Target, a DUF7683 domain-containing protein from Nocardiaceae: MNHMWYLEAFDRESALQVRDYAMPGLNTATLKKLLNLGDTVEIGGVKYPLEAGGYDIPPETLPSFAEYIDETFKLDDSQDYQVGFYDE

Starting antibody Fv: VH: QVQLVESGGGSVQPGRSLRLSCEASGFTFILYSMHWVRQPPGKGLEWVSSINFPGSNIAYADSVKGRFTISRDNARNSLYLQMNSLRLEDTAFYYCAKGRGSRQFLGSGDSYWGQGTLVTVSS VL: QSVLTQPPSASGTPGQRVTISCSGSSSNIGASFVYWYQQLPGTAPKLLIYRDNRRASGVPDRFSGSRSGTSASLAISGLRSEDEADYYCAAWDSSLGISLVFGTGTKVTVL

Residues are numbered sequentially along each chain. Binder residues are marked heavy-chain or light-chain; all others belong to the target. The heavy chain meets a hydrophobic patch at I43, Y48 and A52 and reaches across to F10, Y86 and D87, while the light chain lies along L16 to D20. All structures and binding effects described here are computed, not measured in a laboratory. Each round is compared with the parent, the best design up to that point.

## Round 1: heavy-chain S108D

Heavy-chain S108, in CDR-H3, has no stable contact with the target. Replacing it with aspartate should leave binding about the same, and the parent stays. The aspartate also finds no partner, which probably explains why its charge matters little.

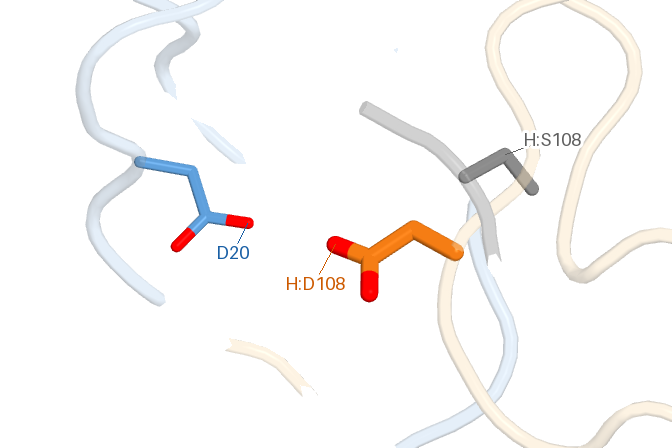
Heavy-chain S108D near target D20, with the old side chain gray, the new one orange and target residues blue. Only one of the repeated predictions is pictured each time, with dashes for its possible hydrogen bonds; the text goes by what most predictions agree on, which may be fewer bonds.

## Round 2: light-chain F33Y

Light-chain F33, in CDR-L1, rests against Q17, V18, R19 and D20. Predicted affinity improves with tyrosine, and F33Y enters the parent. The ring stays against R19 and D20, and a hydrogen bond forms to the D20 backbone, presumably through the added hydroxyl. Nearby, light-chain R51 gains a bond to that backbone and a salt bridge with E71.

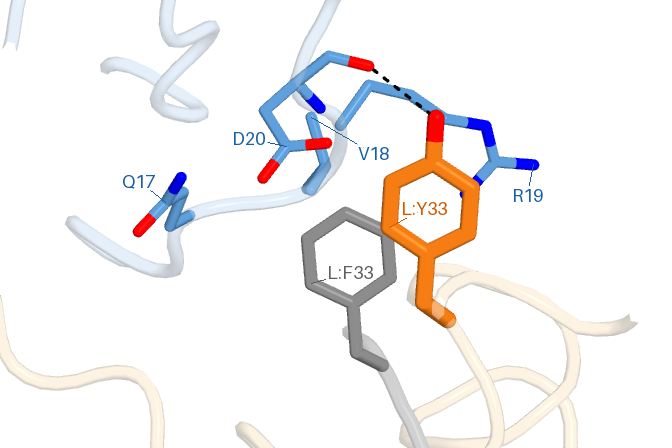
Light-chain F33Y with target Q17, V18, R19 and D20.

## Round 3: light-chain Y50L

Light-chain Y50, a framework residue, only grazes E88. With leucine, the modelled interface is neither stronger nor weaker, so the parent is kept. Leucine makes no lasting contact, suggesting that the tyrosine contributes little here.

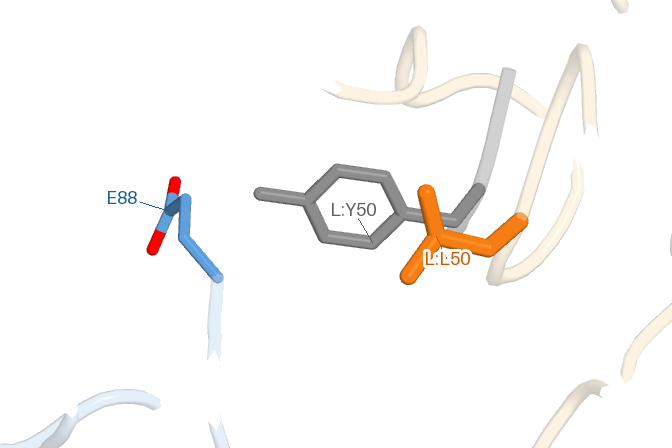
Light-chain Y50L beside target E88.

## Round 4: heavy-chain F53G/P54K/S111A, light-chain R51S

In CDR-H2, heavy-chain F53 lies against I43, Y48 and A52, and heavy-chain P54 against I43; heavy-chain S111 has no regular partner. Light-chain R51, in CDR-L2, pairs with D20 and E71. The prediction for this combination is worse, and it is discarded. The CDR-H2 substitutions give up their hydrophobic packing, and the light-chain serine scarcely reaches D20. Either loss could be responsible.

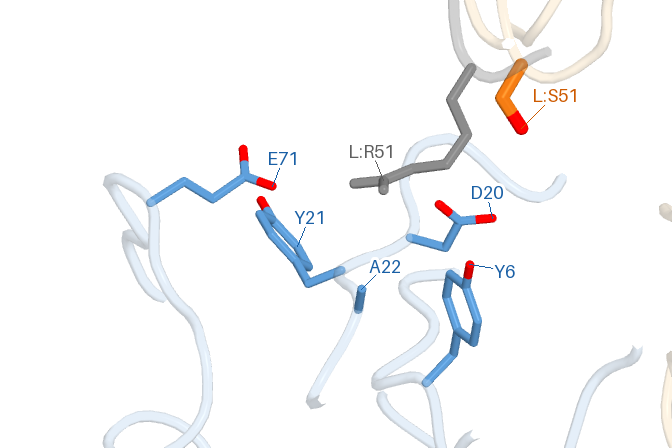
Light-chain R51S with target Y6, D20 and E71.

## Round 5: light-chain R51W

Here light-chain R51, with its salt bridges to D20 and E71, changes alone. The tryptophan variant is expected to bind less well and is dropped. Its ring settles against Y6 and D20 but cannot pair with their neighbouring acidic charges as arginine does, so bulk appears a poor substitute for positive charge.

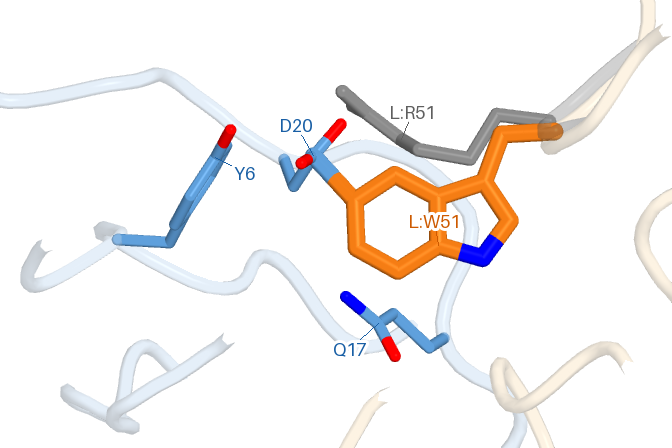
Light-chain R51W with target Y6, Q17 and D20, the old binder laid onto the new pose.

## Round 6: heavy-chain K98N/F105Y/G109N, light-chain I98Y

Heavy-chain K98 forms a salt bridge with D87, heavy-chain F105 has no stable contact, heavy-chain G109 brushes E88, and light-chain I98 touches L16. Computed binding weakens, and the parent stands. The variant cannot be placed reliably on the target. Removing the lysine's charge is one possible cause, but no substitution is isolated.

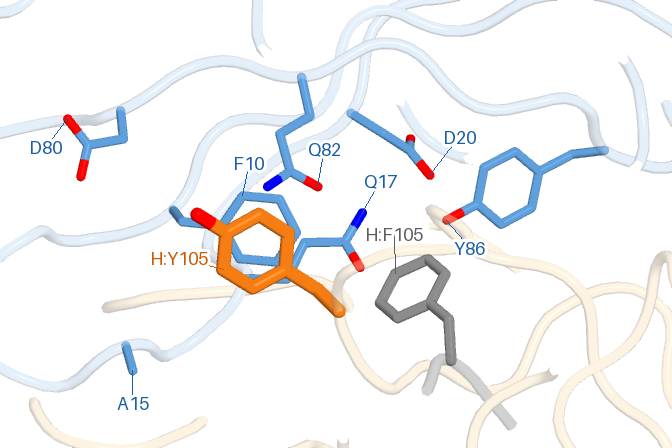
Heavy-chain F105Y, laid onto the parent's pose, with target F10, A15, Q17 and Q82.

## Round 7: light-chain Y33P

Light-chain Y33 covers R19 and D20 and bonds to the D20 backbone. Proline should make binding weaker and is not adopted. It touches only V18, and light-chain S32 loses its bond to the Q17 backbone. Proline lacks both the aromatic face and the hydroxyl, and may also distort the loop.

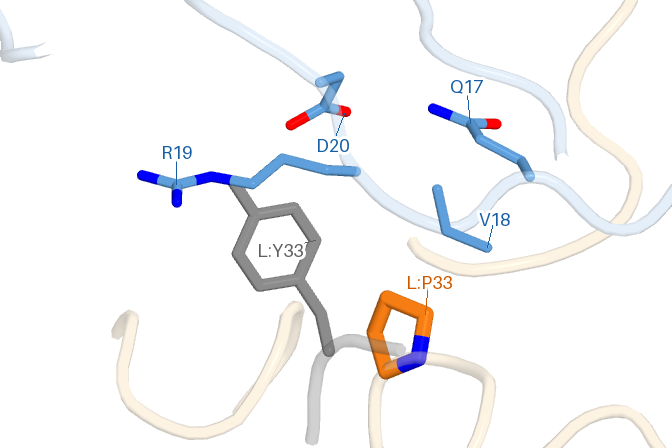
Light-chain Y33P with target Q17, V18, R19 and D20.

## Round 8: heavy-chain S102T/R103G, light-chain S32N/S94V

Heavy-chain S102 lightly touches A52, G53 and F85, while heavy-chain R103 engages E8, Q82 and Y86. Light-chain S32 bonds to the Q17 backbone, and light-chain S94 rests on L16. In silico, affinity falls below that of the parent, which is retained. Threonine reaches E8 and Y86 and valine keeps L16, but glycine and asparagine surrender the polar contacts of their predecessors. These losses may together account for the decline.

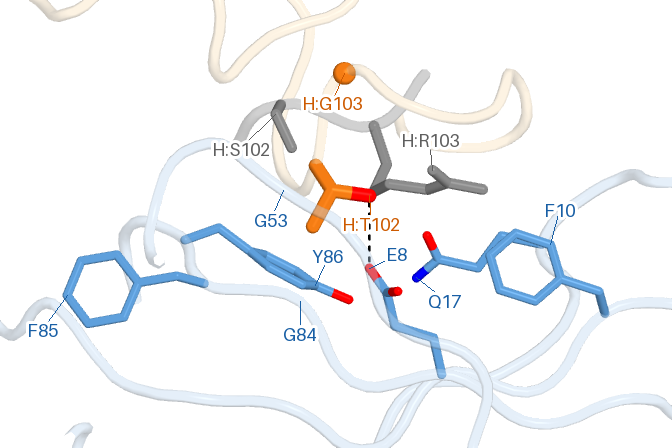
Heavy-chain S102T/R103G with target E8, G53, F85 and Y86.

## Round 9: heavy-chain L31T

Heavy-chain L31, in CDR-H1, sits against E51 and A52. With threonine the modelled interface becomes weaker, so leucine stays. The shorter residue reaches only A52, while heavy-chain Y32 loses H3 and heavy-chain F53 loses A52. Leucine may help seat its neighbours.

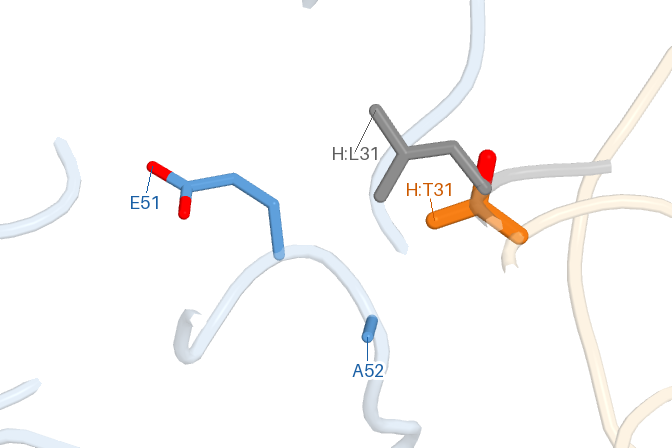
Heavy-chain L31T with target E51 and A52.

## Round 10: heavy-chain L31A

The same leucine, spanning E51 and A52, now becomes alanine. The prediction is far worse, and the parent is unchanged. No dependable pose emerges. Taken with threonine, this suggests that the site needs a sizeable nonpolar side chain, with the penalty growing as it shrinks.

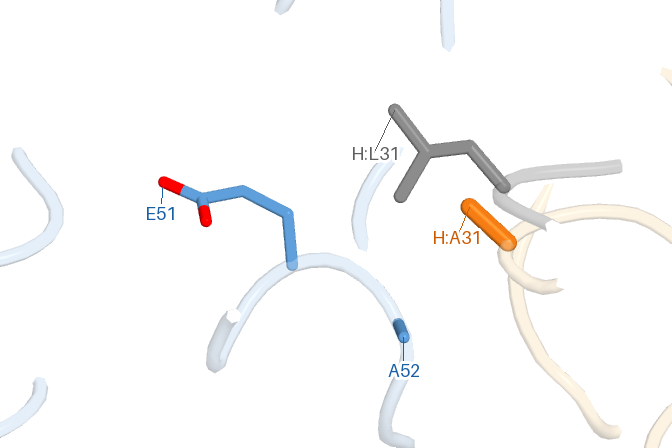
Heavy-chain L31A with target E51 and A52.

## Round 11: heavy-chain F105G, light-chain S32K/Y33D/S94R

Heavy-chain F105 has no regular partner, whereas light-chain S32, Y33 and S94 line the stretch from L16 to D20. This variant is expected to bind far less well and is set aside. Its placement is too uncertain to assign contacts. Trading an aromatic ring for aspartate beside D20 is a plausible liability, though the other substitutions may share the blame.

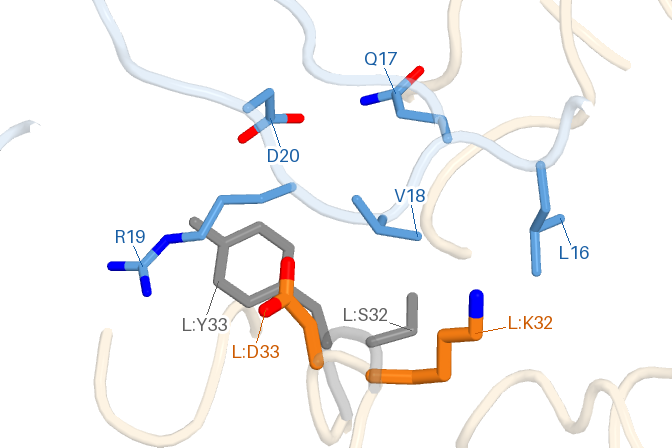
Light-chain S32K/Y33D with target L16 through D20.

## Round 12: heavy-chain R100D

Heavy-chain R100, in CDR-H3, forms a salt bridge with D20, bonds to Y6 and the D87 backbone, and leans on Y86. Computed binding weakens with aspartate, and arginine is kept. The aspartate hardly touches Y86, the pose shifts, and CDR-H1 loses contacts with H3, E51 and D87. A short, negative side chain probably suits this acidic region poorly.

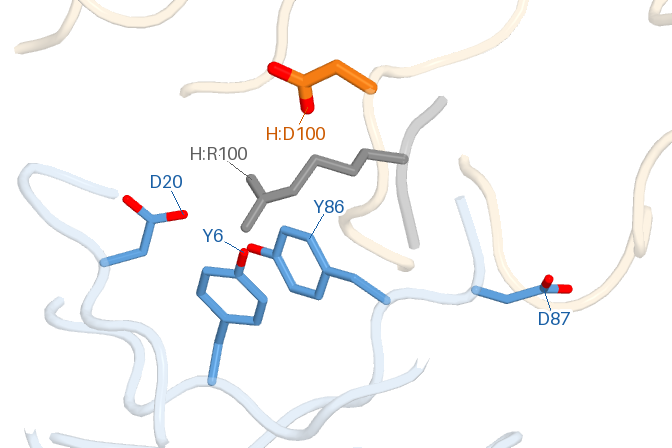
Heavy-chain R100D with target Y6, D20, Y86 and D87.

## Round 13: heavy-chain F105L

Heavy-chain F105, in CDR-H3, makes no persistent contact. Leucine should make little difference to binding, and the parent remains. It too stays off the target, while the loop exchanges partners: heavy-chain R103 releases E8 and Q82, and heavy-chain Q104 takes up F10 and Q82. These changes may roughly cancel.

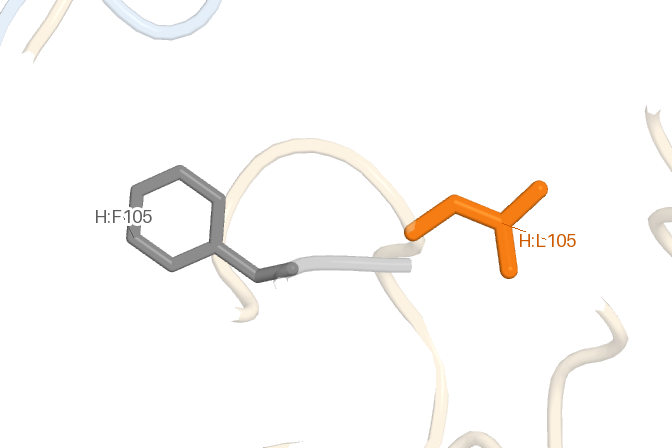
Heavy-chain F105L, with the old binder laid onto the new pose and no target residue close enough to draw.

## Round 14: heavy-chain F105E

The same unengaged phenylalanine now becomes glutamate. Predicted affinity declines, and the substitution is dropped. Glutamate reaches F10, but heavy-chain R100 loses a backbone bond with D87 and heavy-chain R103 its packing against E8. Since leucine is tolerated, the charge may be unsettling the loop.

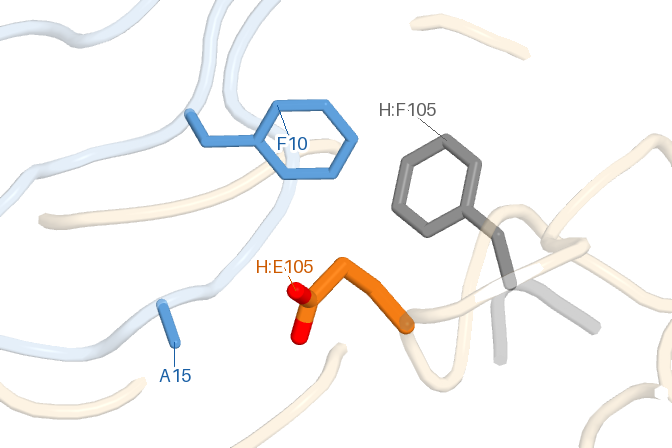
Heavy-chain F105E with target F10 and A15, the old binder laid onto the new pose.

## Round 15: heavy-chain L106Q

Heavy-chain L106, next along CDR-H3, also lacks a stable contact. With glutamine the modelled interface becomes far stronger, and L106Q joins the parent. Glutamine bonds to the backbone of A15 and Q17 and lies against L16 and Q17. Heavy-chain R103 and Q104 exchange partners much as in the neutral round 13, so the gain probably comes from the new amide, which can both donate and accept hydrogen bonds.

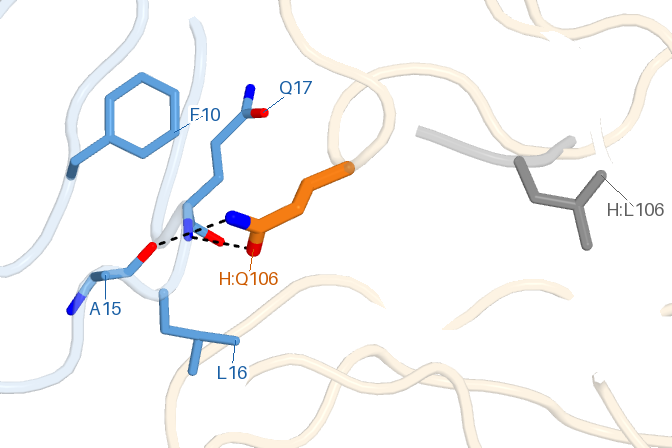
Heavy-chain L106Q with target F10, A15, L16 and Q17, the old binder laid onto the new pose.

## Round 16: heavy-chain N57K

Heavy-chain N57, in CDR-H2, has no steady partner on the target. The prediction for lysine is worse, so the parent is kept. Lysine finds no partner either, and the contacts do not explain the result.

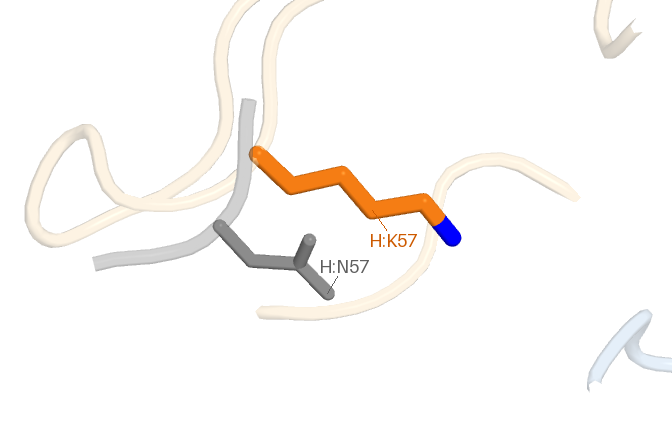
Heavy-chain N57K, with no target residue close enough to draw.

## Round 17: heavy-chain N57K/Q104N, light-chain Y50L/S99R

Heavy-chain Q104 now rests against E8 and F10 and bonds to Q82, and light-chain Y50 bonds to E88. Heavy-chain N57 and light-chain S99 lack stable contacts. The variant is expected to bind better, and all its substitutions pass into the parent. Asparagine keeps F10 and Q82 and adds a hydrogen bond to E8; the other new residues stay off the target. Heavy-chain Q104N is thus an attractive explanation, but it is never tested alone. Notably, heavy-chain N57K is carried along despite its unfavorable prediction in isolation.

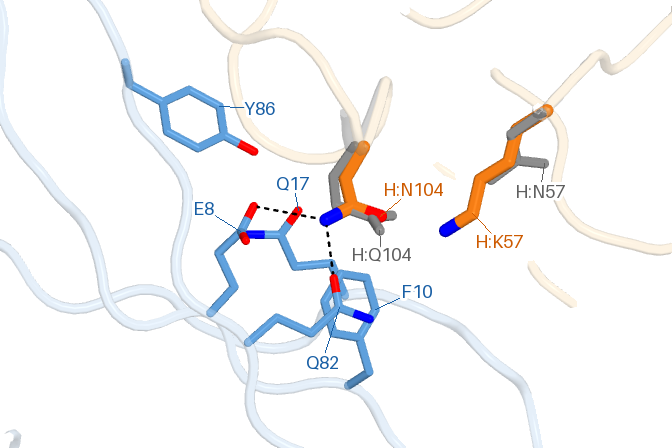
Heavy-chain N57K/Q104N with target E8, F10 and Q82.

## Round 18: heavy-chain G101D/R103S/N104R, light-chain D93E

Heavy-chain G101 grazes F85 and Y86, heavy-chain R103 lies against G54, and heavy-chain N104 engages E8, F10 and Q82. Light-chain D93 brushes L16. Computed binding weakens sharply, and the parent stands. Aspartate brings a negative charge close to E8, serine scarcely reaches G53 and G54, and arginine keeps F10 and Q82 but loses the E8 bond. The light-chain glutamate still only brushes L16. Repulsion and lost bonding at E8 are likely contributors, though neither is isolated.

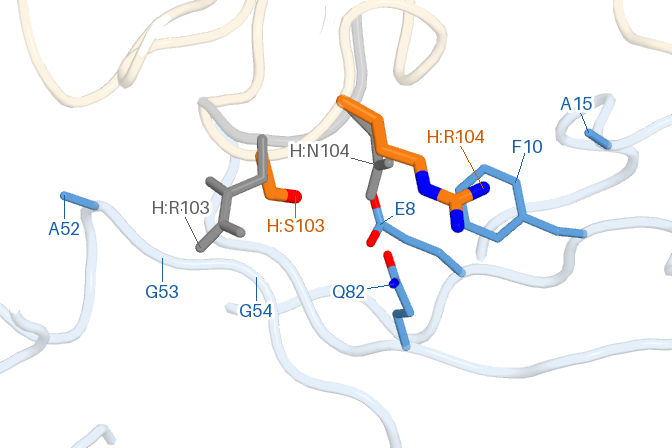
Heavy-chain R103S/N104R with target E8, F10, G53, G54 and Q82.

## What the predictions favor

The best design overall comes from round 17 and carries heavy-chain N57K/Q104N/L106Q and light-chain F33Y/Y50L/S99R. Its interface is modelled with confidence, and it is predicted to bind far better than the start.

Final sequence: VH: QVQLVESGGGSVQPGRSLRLSCEASGFTFILYSMHWVRQPPGKGLEWVSSINFPGSKIAYADSVKGRFTISRDNARNSLYLQMNSLRLEDTAFYYCAKGRGSRNFQGSGDSYWGQGTLVTVSS VL: QSVLTQPPSASGTPGQRVTISCSGSSSNIGASYVYWYQQLPGTAPKLLILRDNRRASGVPDRFSGSRSGTSASLAISGLRSEDEADYYCAAWDSSLGIRLVFGTGTKVTVL

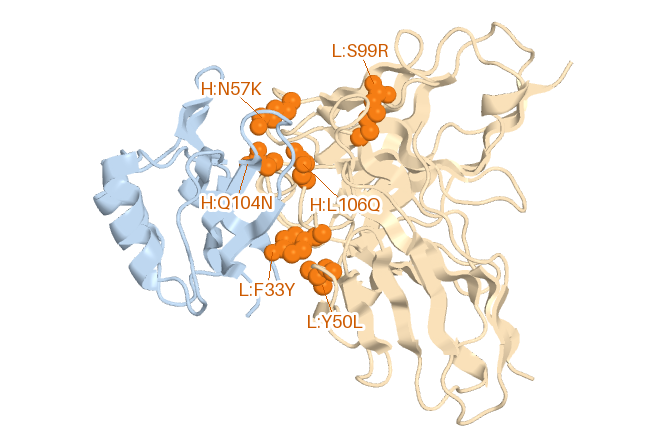
The final complex, with the target pale blue, the binder pale orange and side chains that differ from the start as orange spheres.

The predictions favor hydrogen bonds to the target's backbone between A15 and D20, supplied by glutamine at heavy-chain 106 and tyrosine at light-chain 33. They favor positive charge facing the acidic residues: arginine at light-chain 51 for D20, and at heavy-chain 100, which finally pairs with E88. Leucine is preferred at heavy-chain 31, against E51 and A52. Evidence from combined substitutions also supports lysine at heavy-chain 98 for D87, hydrophobic residues at heavy-chain 53 and 54 for the I43 and Y48 patch, and a short amide at heavy-chain 104 for E8 and Q82.

The changes to avoid, by these predictions, are shrinking heavy-chain 31, removing the aromatic ring at light-chain 33 or the charge at light-chain 51, and placing acidic residues at heavy-chain 100, 105 and possibly 101.